# Side-chain substitutions in a minibinder against a glyoxalase-family protein

The target was a bacterial glyoxalase/fosfomycin resistance/dioxygenase domain-containing protein.

Target sequence: MSKMQLGPYINFQGQAREALEFYHQVLGGKLDPQALRLEVNGAVLIGTDGHPSYPAKVGENMAVALGGADETRLTKVFNGLADGGRIKGPLTEQPGGARVGYVMDKFGINWVVSIEKA

Starting minibinder sequence: MKVKVTVDPENYSVIYRPVSDDPSALDIGIHFNMPADDVREMKKEVIKFLRKLGYKVEDSDEIVVEMSDEDAKKLEDFMYELFVELEKRNQ

Predicted structure:
């Protein structure tokens, strides 16, 4: 039985389990390491190693987008994703009041983190 | 489910993301990076797609729609497929 899955599906090229364990430490949630599936508040992140038809090729032109209103949690997550990685753009207030940052993690995955204005 | 599509041609950005009612939640979605003209095309095509599905959407850089889980998946797939097509044109 296949489930409808919403959210990014990431090819880690051999590092999927290690990467999802890292994301579990940073984001929290429930990790199913056998299914390579991390669930956070009902949202799902799924990894794979080298499935050739997998559509979510996370590279320069795609990123995982994280969002929410919890500034403390999202700032902590942003800094945690940067551990061993590179901040490409610090969390900066945009026109309209949201704060947005860009980070590449140590697995080469790009993230956009948006802190919504209350 | 509530879905937010944000377009920003100046920053070469289109974001598809579910939006939770819980202010403490982390919402996970997809960010597409593309040239400004492609961002404008994606915006037009997303609005057209949503209207075809029966949703009333205004012409805005921030599109928020309450939709079924099935329609949200259709929108996500549509945006991905269009992104891939647009990327091929630029190579």
């Amino acid at each position: 039985m296949s489930k409808m899955q919403l959210g990014p599906y990431i090819n880690f090229q051999g590092q999927a389990r290690e990467a999802l364990e890292f994301y579990h430490q940073v984001l929290g949630g429930k990790l199913d390491p056998q299914a390579l599936r991390l669930e956070v508040n009902g949202a799902v992140l799924i990894g794979t190693d080298g499935h050739p038809s997998y559509p979510a090729k996370v590279g320069e032109n795609m990123a995982v987008a994280l969002g929410g209103a919890d500034e403390t949690r999202l700032t902590k997550v942003f800094n945690g994703l940067a551990d061993g990685g590179r901040i490409k753009g610090p969390l900066t207030e945009q026109p309209g009041g949201a704060r947005v940052g860009y980070v590449m993690d140590k697995f080469g995955i790009n993230w956009v983190v948006s802190i919504e204005k209350a | 489910m509530k879905v937010k599509v944000t377009v920003d041609p100046e920053n070469y950005s289109v974001i598809y993301r579910p939006v939770s009612d819980d202010p403490s939640a982390l919402d996970i979605g997809i960010h597409f990076n593309m040239p400004a003209d492609d961002v404008r095309e994606m915006k037009k095509e997303v609005i057209k797609f949503l209207r075809k599905l029966g949703y009333k959407v205004e012409d805005s850089d921030e599109i928020v729609v309450e939709m079924s889980d099935e329609d949200a998946k259709k929108l996500e797939d549509f945006m991905y497929e269009l992104f891939v097509e647009l990327e091929k044109r630029n190579q």

All structures and binding outcomes described here were computed, not measured.

## 1. H31Y + F32V + D69E

In binder strand 3, His31 paired its backbone with target Ala63 and lay against Ala63 and Val112, while Phe32 rested on target Met62. Asp69, in helix 2, grazed target Met4. Predicted binding regressed from the starting design, which remained the working design.

Tyr31 kept the histidine's contacts and Glu69 stayed peripheral, but both Val32 and binder Tyr80 lost touch with target Met62. Poorer hydrophobic cover of that methionine was a likely cost.

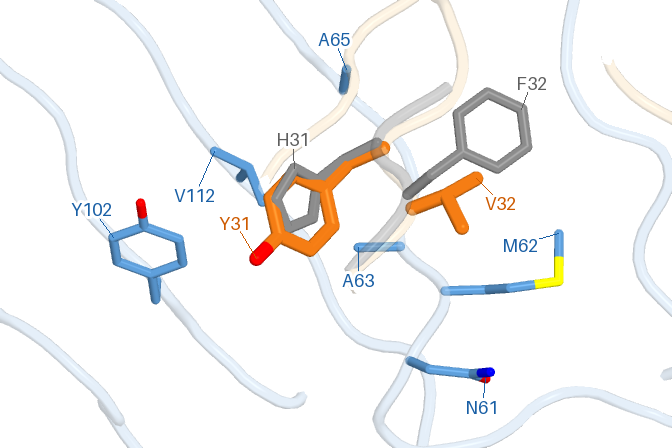
H31Y and F32V near target Met62, Ala63 and Val112, with old side chains gray, new ones orange and target residues blue. Each close-up shows one of several predicted models, with close polar atoms joined by dashes; the text follows the consensus of the predictions, so the two can differ.

## 2. H31M + E76Q

Binder His31 lay over target Ala63 and Val112, and Glu76, in helix 2, only brushed target Leu6 and Gly7. For binding, the pair was predicted to be highly beneficial, and it entered the working design.

Met31 kept the backbone pairing and also reached target Tyr102, while Gln76 hydrogen-bonded to the backbone of target Gly7. Binder Arg17 and Ile30 gained contacts with target Ala65 and Pro8, respectively. Flexible methionine suits a nonpolar patch, and glutamine can donate a hydrogen bond where glutamate cannot, so either could have contributed.

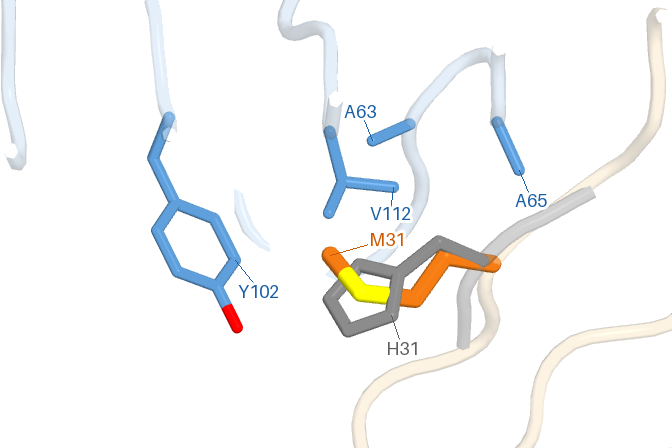
H31M beside target Ala63, Tyr102 and Val112.

## 3. I30F + Q76H

Ile30, in binder strand 3, touched target Pro8, and Gln76 bonded to target Gly7. The modelled interface after these substitutions was plausibly less stable.

Phe30 merely skimmed target Ala63 to Ala65, His76 found no lasting partner, and binder Lys73 left target Leu6. The rigid rings probably could not reproduce the fit of the side chains they replaced.

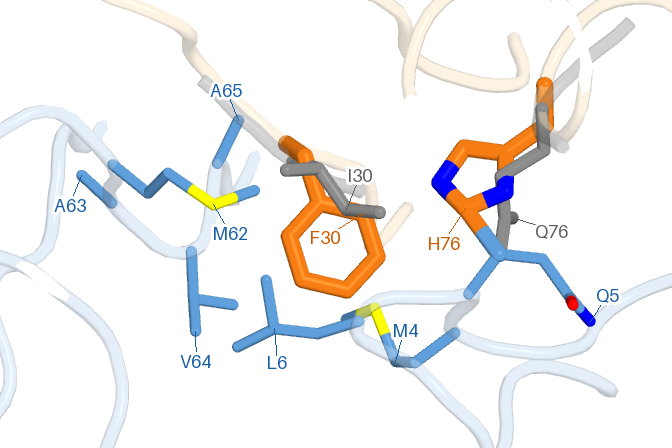
I30F and Q76H with target Met4 to Leu6 and Met62 to Ala65.

## 4. K4R + R17Q + A25I

Lys4 and Arg17, in binder strands 1 and 2, both formed salt bridges with target Glu116, and Arg17 also lay on target Ala65 and Gly67. Loop residue Ala25 touched target Asn41. The prediction was a regression from the working design.

Ile25 kept its contact, but both salt bridges disappeared and binder Asp27 sat close to the like-charged Glu116. Binder Leu26 and Met31 lost target Val40 and Tyr102, respectively. A poorer charge balance was a likely contributor.

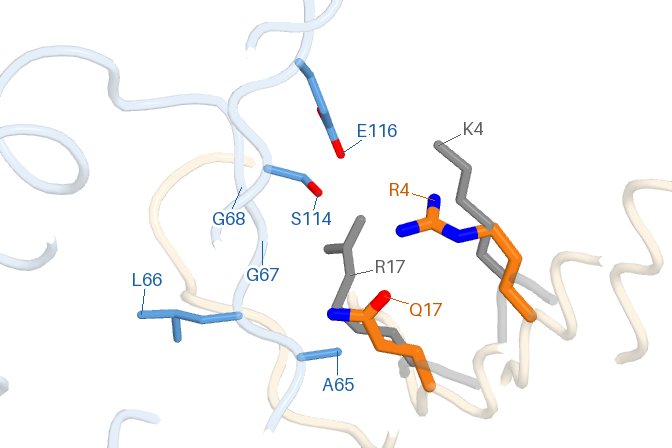
R17Q and K4R near target Ala65, Gly67 and Glu116.

## 5. L26M + D27L + I30D

Binder loop residue Leu26 nestled among target Leu27, Val40, Arg73 and Leu74. In strand 3, Asp27 paired with the backbone of target Gly67 and Ile30 touched target Pro8. The combination was computed to be severely detrimental to binding.

The binder could not be placed reliably, so no new contacts could be read. Putting a carboxylate beside nonpolar Pro8 was one possible cause, since stripping water from a charge is costly.

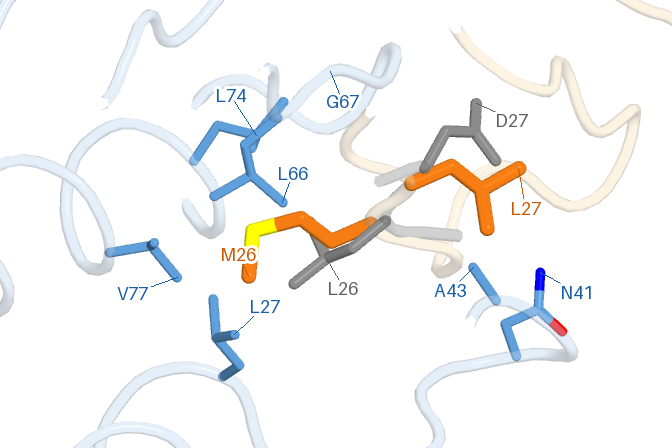
L26M and D27L laid onto the working design's pose, near target Leu27, Gly67 and Leu74.

## 6. L26M + K73A

Binder Leu26 occupied the pocket beside target Leu74, and Lys73, in helix 2, lay on target Met4 and Leu6. The predicted interface was plausibly as stable as before, and the working design stayed unchanged.

Met26 exchanged target Val40 for Leu66 and Val77, while Ala73 scarcely reached target Met4. Contacts elsewhere with target Pro8, Asn41 and Ala65 lapsed. The pocket apparently accepted another large aliphatic residue, although gains and losses may have cancelled.

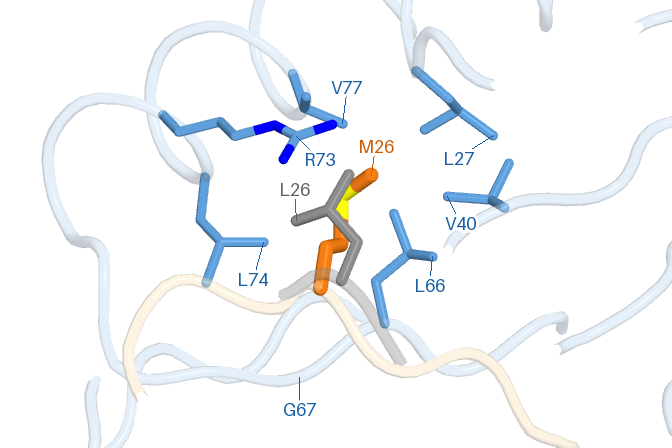
L26M among target Leu27, Val40, Leu66, Leu74 and Val77.

## 7. P23G + L26P + K73M

In the binder loop, Pro23 grazed target Ala69 and Asp70, and Leu26 filled its pocket. Lys73 touched target Met4 and Leu6. Computed binding fell far behind that of the working design.

Pro26 retained only target Leu74, and binder Arg17 lost target Ala65. Gly23 remained marginal, while Met73 added target Gln5. An underfilled pocket, perhaps with an altered loop shape, probably outweighed that gain.

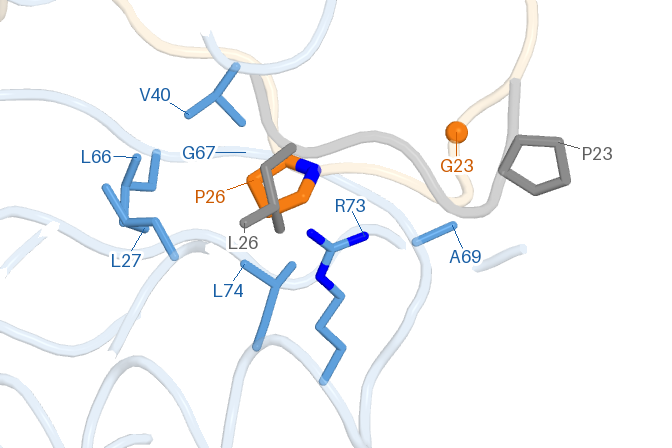
L26P and P23G near target Val40, Ala69, Arg73 and Leu74.

## 8. R17H + F32W

Binder Arg17 bridged to target Glu116, and Phe32 rested on target Met62. As far as predicted binding went, replacing them was strongly detrimental.

Trp32 still met Met62, and binder Leu26 gained target Leu66, but His17 made no persistent contact. Histidine is shorter than arginine and mostly uncharged, making the lost salt bridge a likely cause, though the bulkier tryptophan may have shared in it.

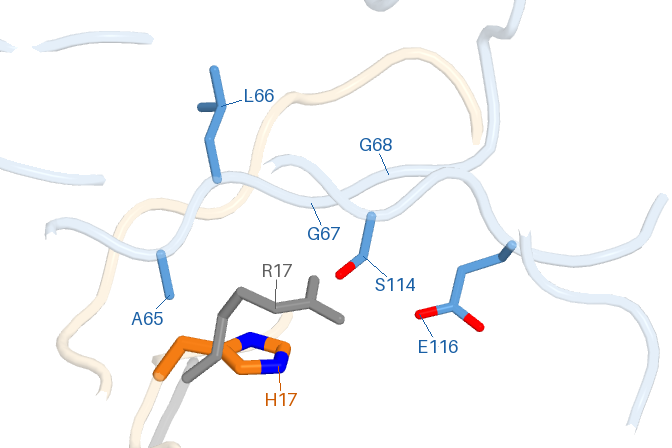
R17H near target Ala65, Gly67 and Glu116.

## 9. R17S + M31W + Y80W

Binder Arg17 paired with target Glu116, and Met31 covered target Ala63, Tyr102 and Val112. Tyr80, in helix 2, spanned target Tyr54 and Met62. The resulting interface was plausibly far less stable in the model.

Ser17 fell short of the target, leaving binder Asp27 near Glu116. Trp31 traded Tyr102 for Met62, and Trp80 lost Tyr54. Binder Ile28, Phe32 and Lys73 also shed contacts, suggesting that the large rings disturbed the wider fit.

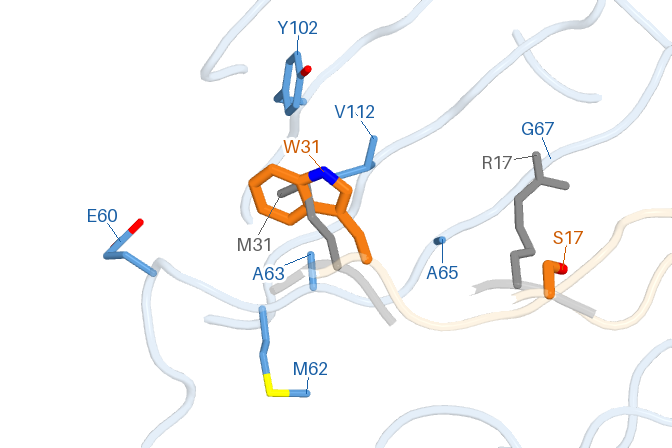
M31W and R17S with target Met62, Ala63, Gly67 and Tyr102.

## 10. G29Y + F83H

Gly29, in binder strand 3, paired with the backbone of target Ala65. Phe83, in helix 2, lay on target Asn61 and Met62. This step brought a large predicted regression.

No dependable binding geometry emerged. A tyrosine in place of glycine may have crowded the paired strands, although its effect could not be separated from that of the more polar His83.

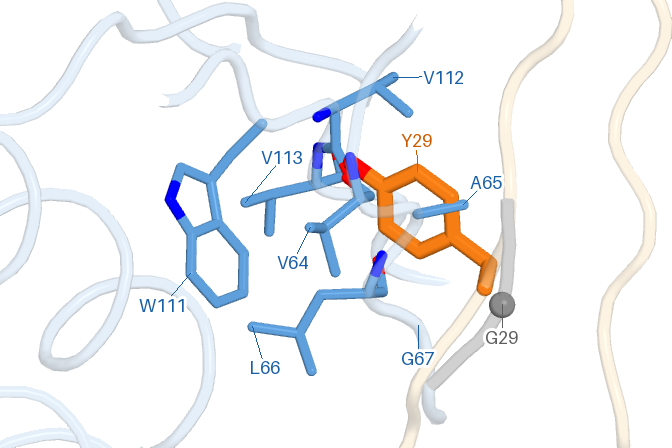
G29Y superimposed on the working design's pose, near target Ala65 and Val112.

## 11. L26A + Y80L

Binder Leu26 contacted target Leu27, Val40, Arg73 and Leu74, while Tyr80 touched target Tyr54 and Met62. The pair was predicted to be very detrimental to binding.

Ala26 reached only target Leu66, Leu80 kept only Met62, and binder Ile28 lost target Pro8. The smaller side chains presumably buried less nonpolar surface at both sites.

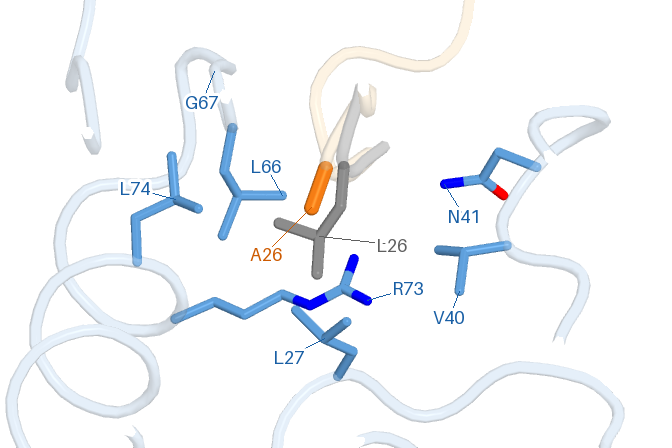
L26A among target Leu27, Val40, Leu66 and Leu74.

## 12. Y16W + I30D

Tyr16, in binder strand 2, brushed target Leu6, and Ile30 leaned on target Pro8. The computed interface was plausibly much less stable afterward.

As in step 5, which shared I30D, the binder's placement was uncertain. The repetition strengthened the suspicion against a charge at this position, though neither step isolated it.

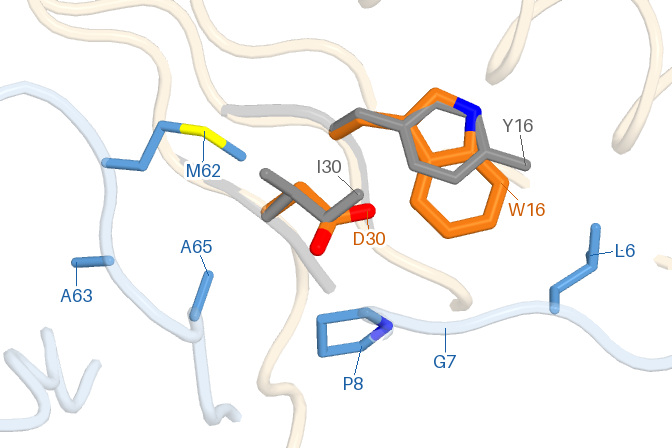
I30D and Y16W laid onto the working design's pose, near target Leu6, Pro8 and Met62.

## 13. I28M + M31H + N33V

Along binder strand 3, Ile28 touched target Pro8, Val40, Ala43 and Leu66, while Met31 and Asn33 paired with target Ala63 and Asn61. Predicted binding regressed sharply from the working design.

The model gave no trustworthy complex to explain why. His31 had been compatible with strand pairing in the starting design, so its return alone seemed an insufficient cause.

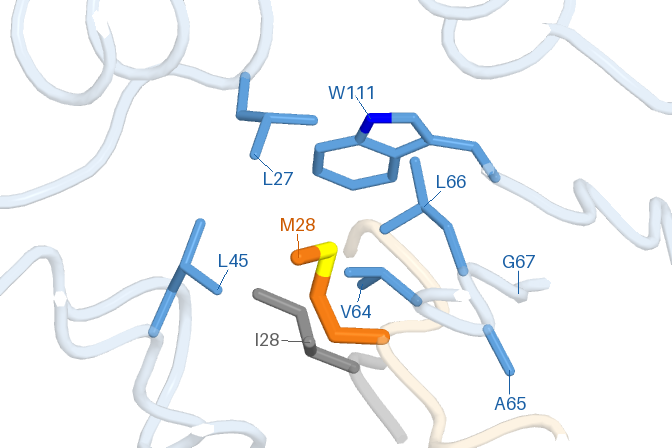
I28M superimposed on the working design's pose, near target Leu45, Val64 and Leu66.

## 14. I28Y + N33E + D69E

Binder Ile28 sat in its nonpolar site by target Ala43 and Leu66, Asn33 paired with target Asn61, and Asp69 grazed target Lys3 and Met4. For binding, the set was computed to be highly detrimental.

Again the complex was too uncertain to interpret. Tyrosine may have been too bulky for the isoleucine's site, but position 33 had also changed in both this step and the last.

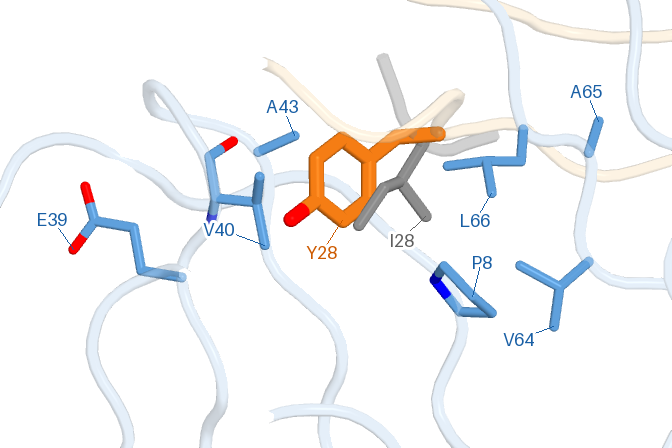
I28Y laid onto the working design's pose, among target Pro8, Val40, Ala43 and Leu66.

## 15. A25E + L26T + I28P

Binder Ala25 touched target Asn41, while Leu26 and Ile28 shared the nonpolar surface around target Val40. The modelled interface was plausibly far less stable with these substitutions.

No reliable arrangement was found. Proline lacks a backbone NH and tends to disrupt strands, and threonine offers less nonpolar surface than leucine, so either might have been responsible.

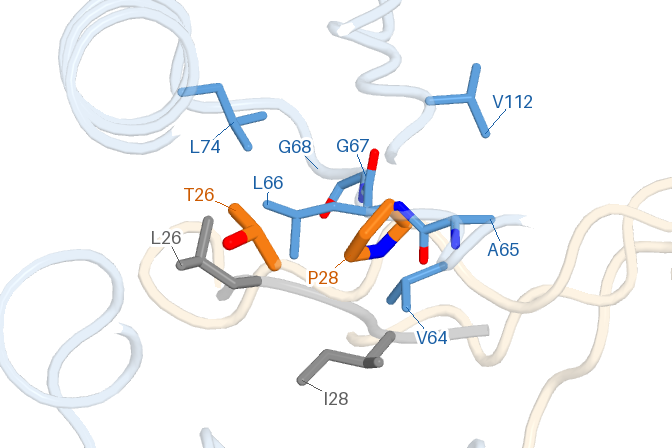
L26T and I28P superimposed on the working design's pose, near target Leu66, Gly67 and Leu74.

## 16. D69Y + Y80I + E87Y

Along binder helix 2, Asp69 skimmed target Lys3 and Met4, Tyr80 spanned target Tyr54 and Met62, and Glu87 hydrogen-bonded to target Asn61. The outcome was a predicted regression.

Tyr69 settled on target Met4 and Leu6 and bonded to the Leu6 backbone. Tyr87 touched target Val58 and Asn61 without the former hydrogen bond, and Ile80 lost Met62. The added packing apparently did not repay those losses.

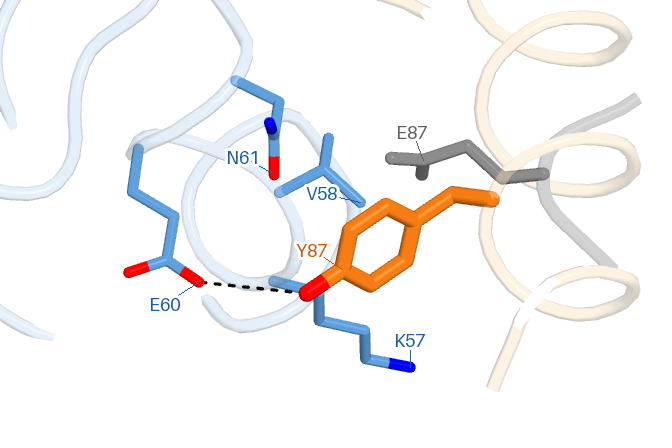
E87Y beside target Val58, Glu60 and Asn61.

## 17. L26I + D27W + K56E

Binder Leu26 filled the pocket by target Leu74, Asp27 paired with the backbone of target Gly67, and loop residue Lys56 had no regular target partner. The set was predicted to be beneficial for binding and was carried into the working design.

Trp27 kept the backbone bond, spread over target Ala65, Leu66, Gly67 and Glu116, and hydrogen-bonded to Glu116. Ile26 touched target Leu66, Arg73 and Leu74, while Glu56 stayed clear. Binder Tyr16 and Gln76 gained target Leu6, Ser24 lost its bond to target Arg73, and Arg17 retained only its salt bridge. Exchanging an acid near Glu116 for a broad, hydrogen-bond-donating ring was a likely benefit, though never tested alone.

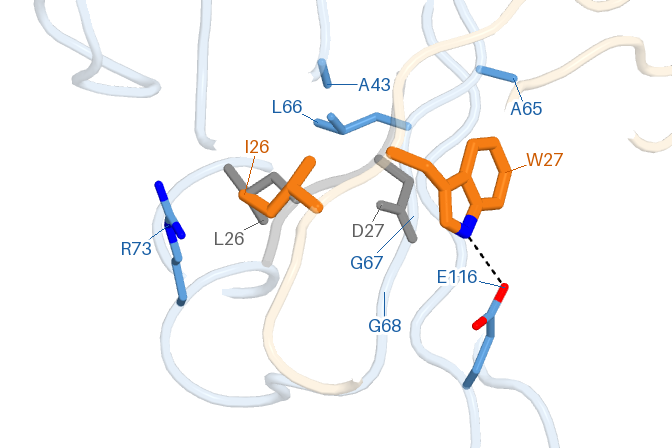
L26I and D27W with target Ala65, Leu66, Gly67, Arg73 and Glu116.

## 18. Y16L + R17E + F32L

Binder Tyr16 now rested on target Leu6, Arg17 bridged to target Glu116, and Phe32 covered target Met62. After these substitutions, the predicted interface was plausibly much less stable.

Both leucines kept their predecessors' partners, and binder Lys73 gained target Met4. Glu17, however, put a negative charge beside Glu116, and this switch from attraction to repulsion was the most evident explanation.

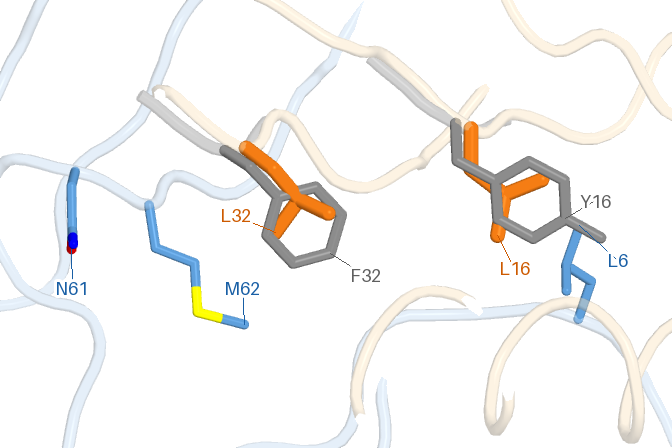
F32L and Y16L near target Leu6, Asn61 and Met62.

## What the predictions favored

The best design came from step 17 and carried L26I + D27W + H31M + K56E + E76Q. Its interface was confidently modelled, and its predicted binding far surpassed that of the start.

Final sequence: MKVKVTVDPENYSVIYRPVSDDPSAIWIGIMFNMPADDVREMKKEVIKFLRKLGYEVEDSDEIVVEMSDEDAKKLQDFMYELFVELEKRNQ

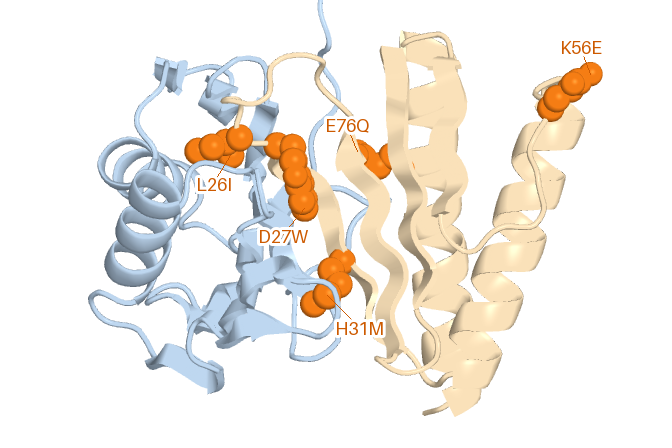
The final complex, with the target pale blue, the binder pale orange and side chains that differ from the start as orange spheres.

The predictions favored a binder strand whose positions 27, 29, 31 and 33 paired with the backbones of target Gly67, Ala65, Ala63 and Asn61. Along it they favored a large aliphatic residue at 26, tryptophan at 27, isoleucines at 28 and 30, glycine at 29 and methionine at 31. Binder Phe32, Tyr80 and Phe83 supplied aromatic cover for target Met62. Polar support came chiefly from binder Arg17 opposite target Glu116, Gln76 at target Gly7 and Glu87 at target Asn61.

The predictions disfavored designs that replaced Arg17 or Ile28, put a small residue at 26, bulk at 29 or an acid at 30, or thinned the packing around target Met62. Because every step combined substitutions, these preferences for individual positions remained inferences.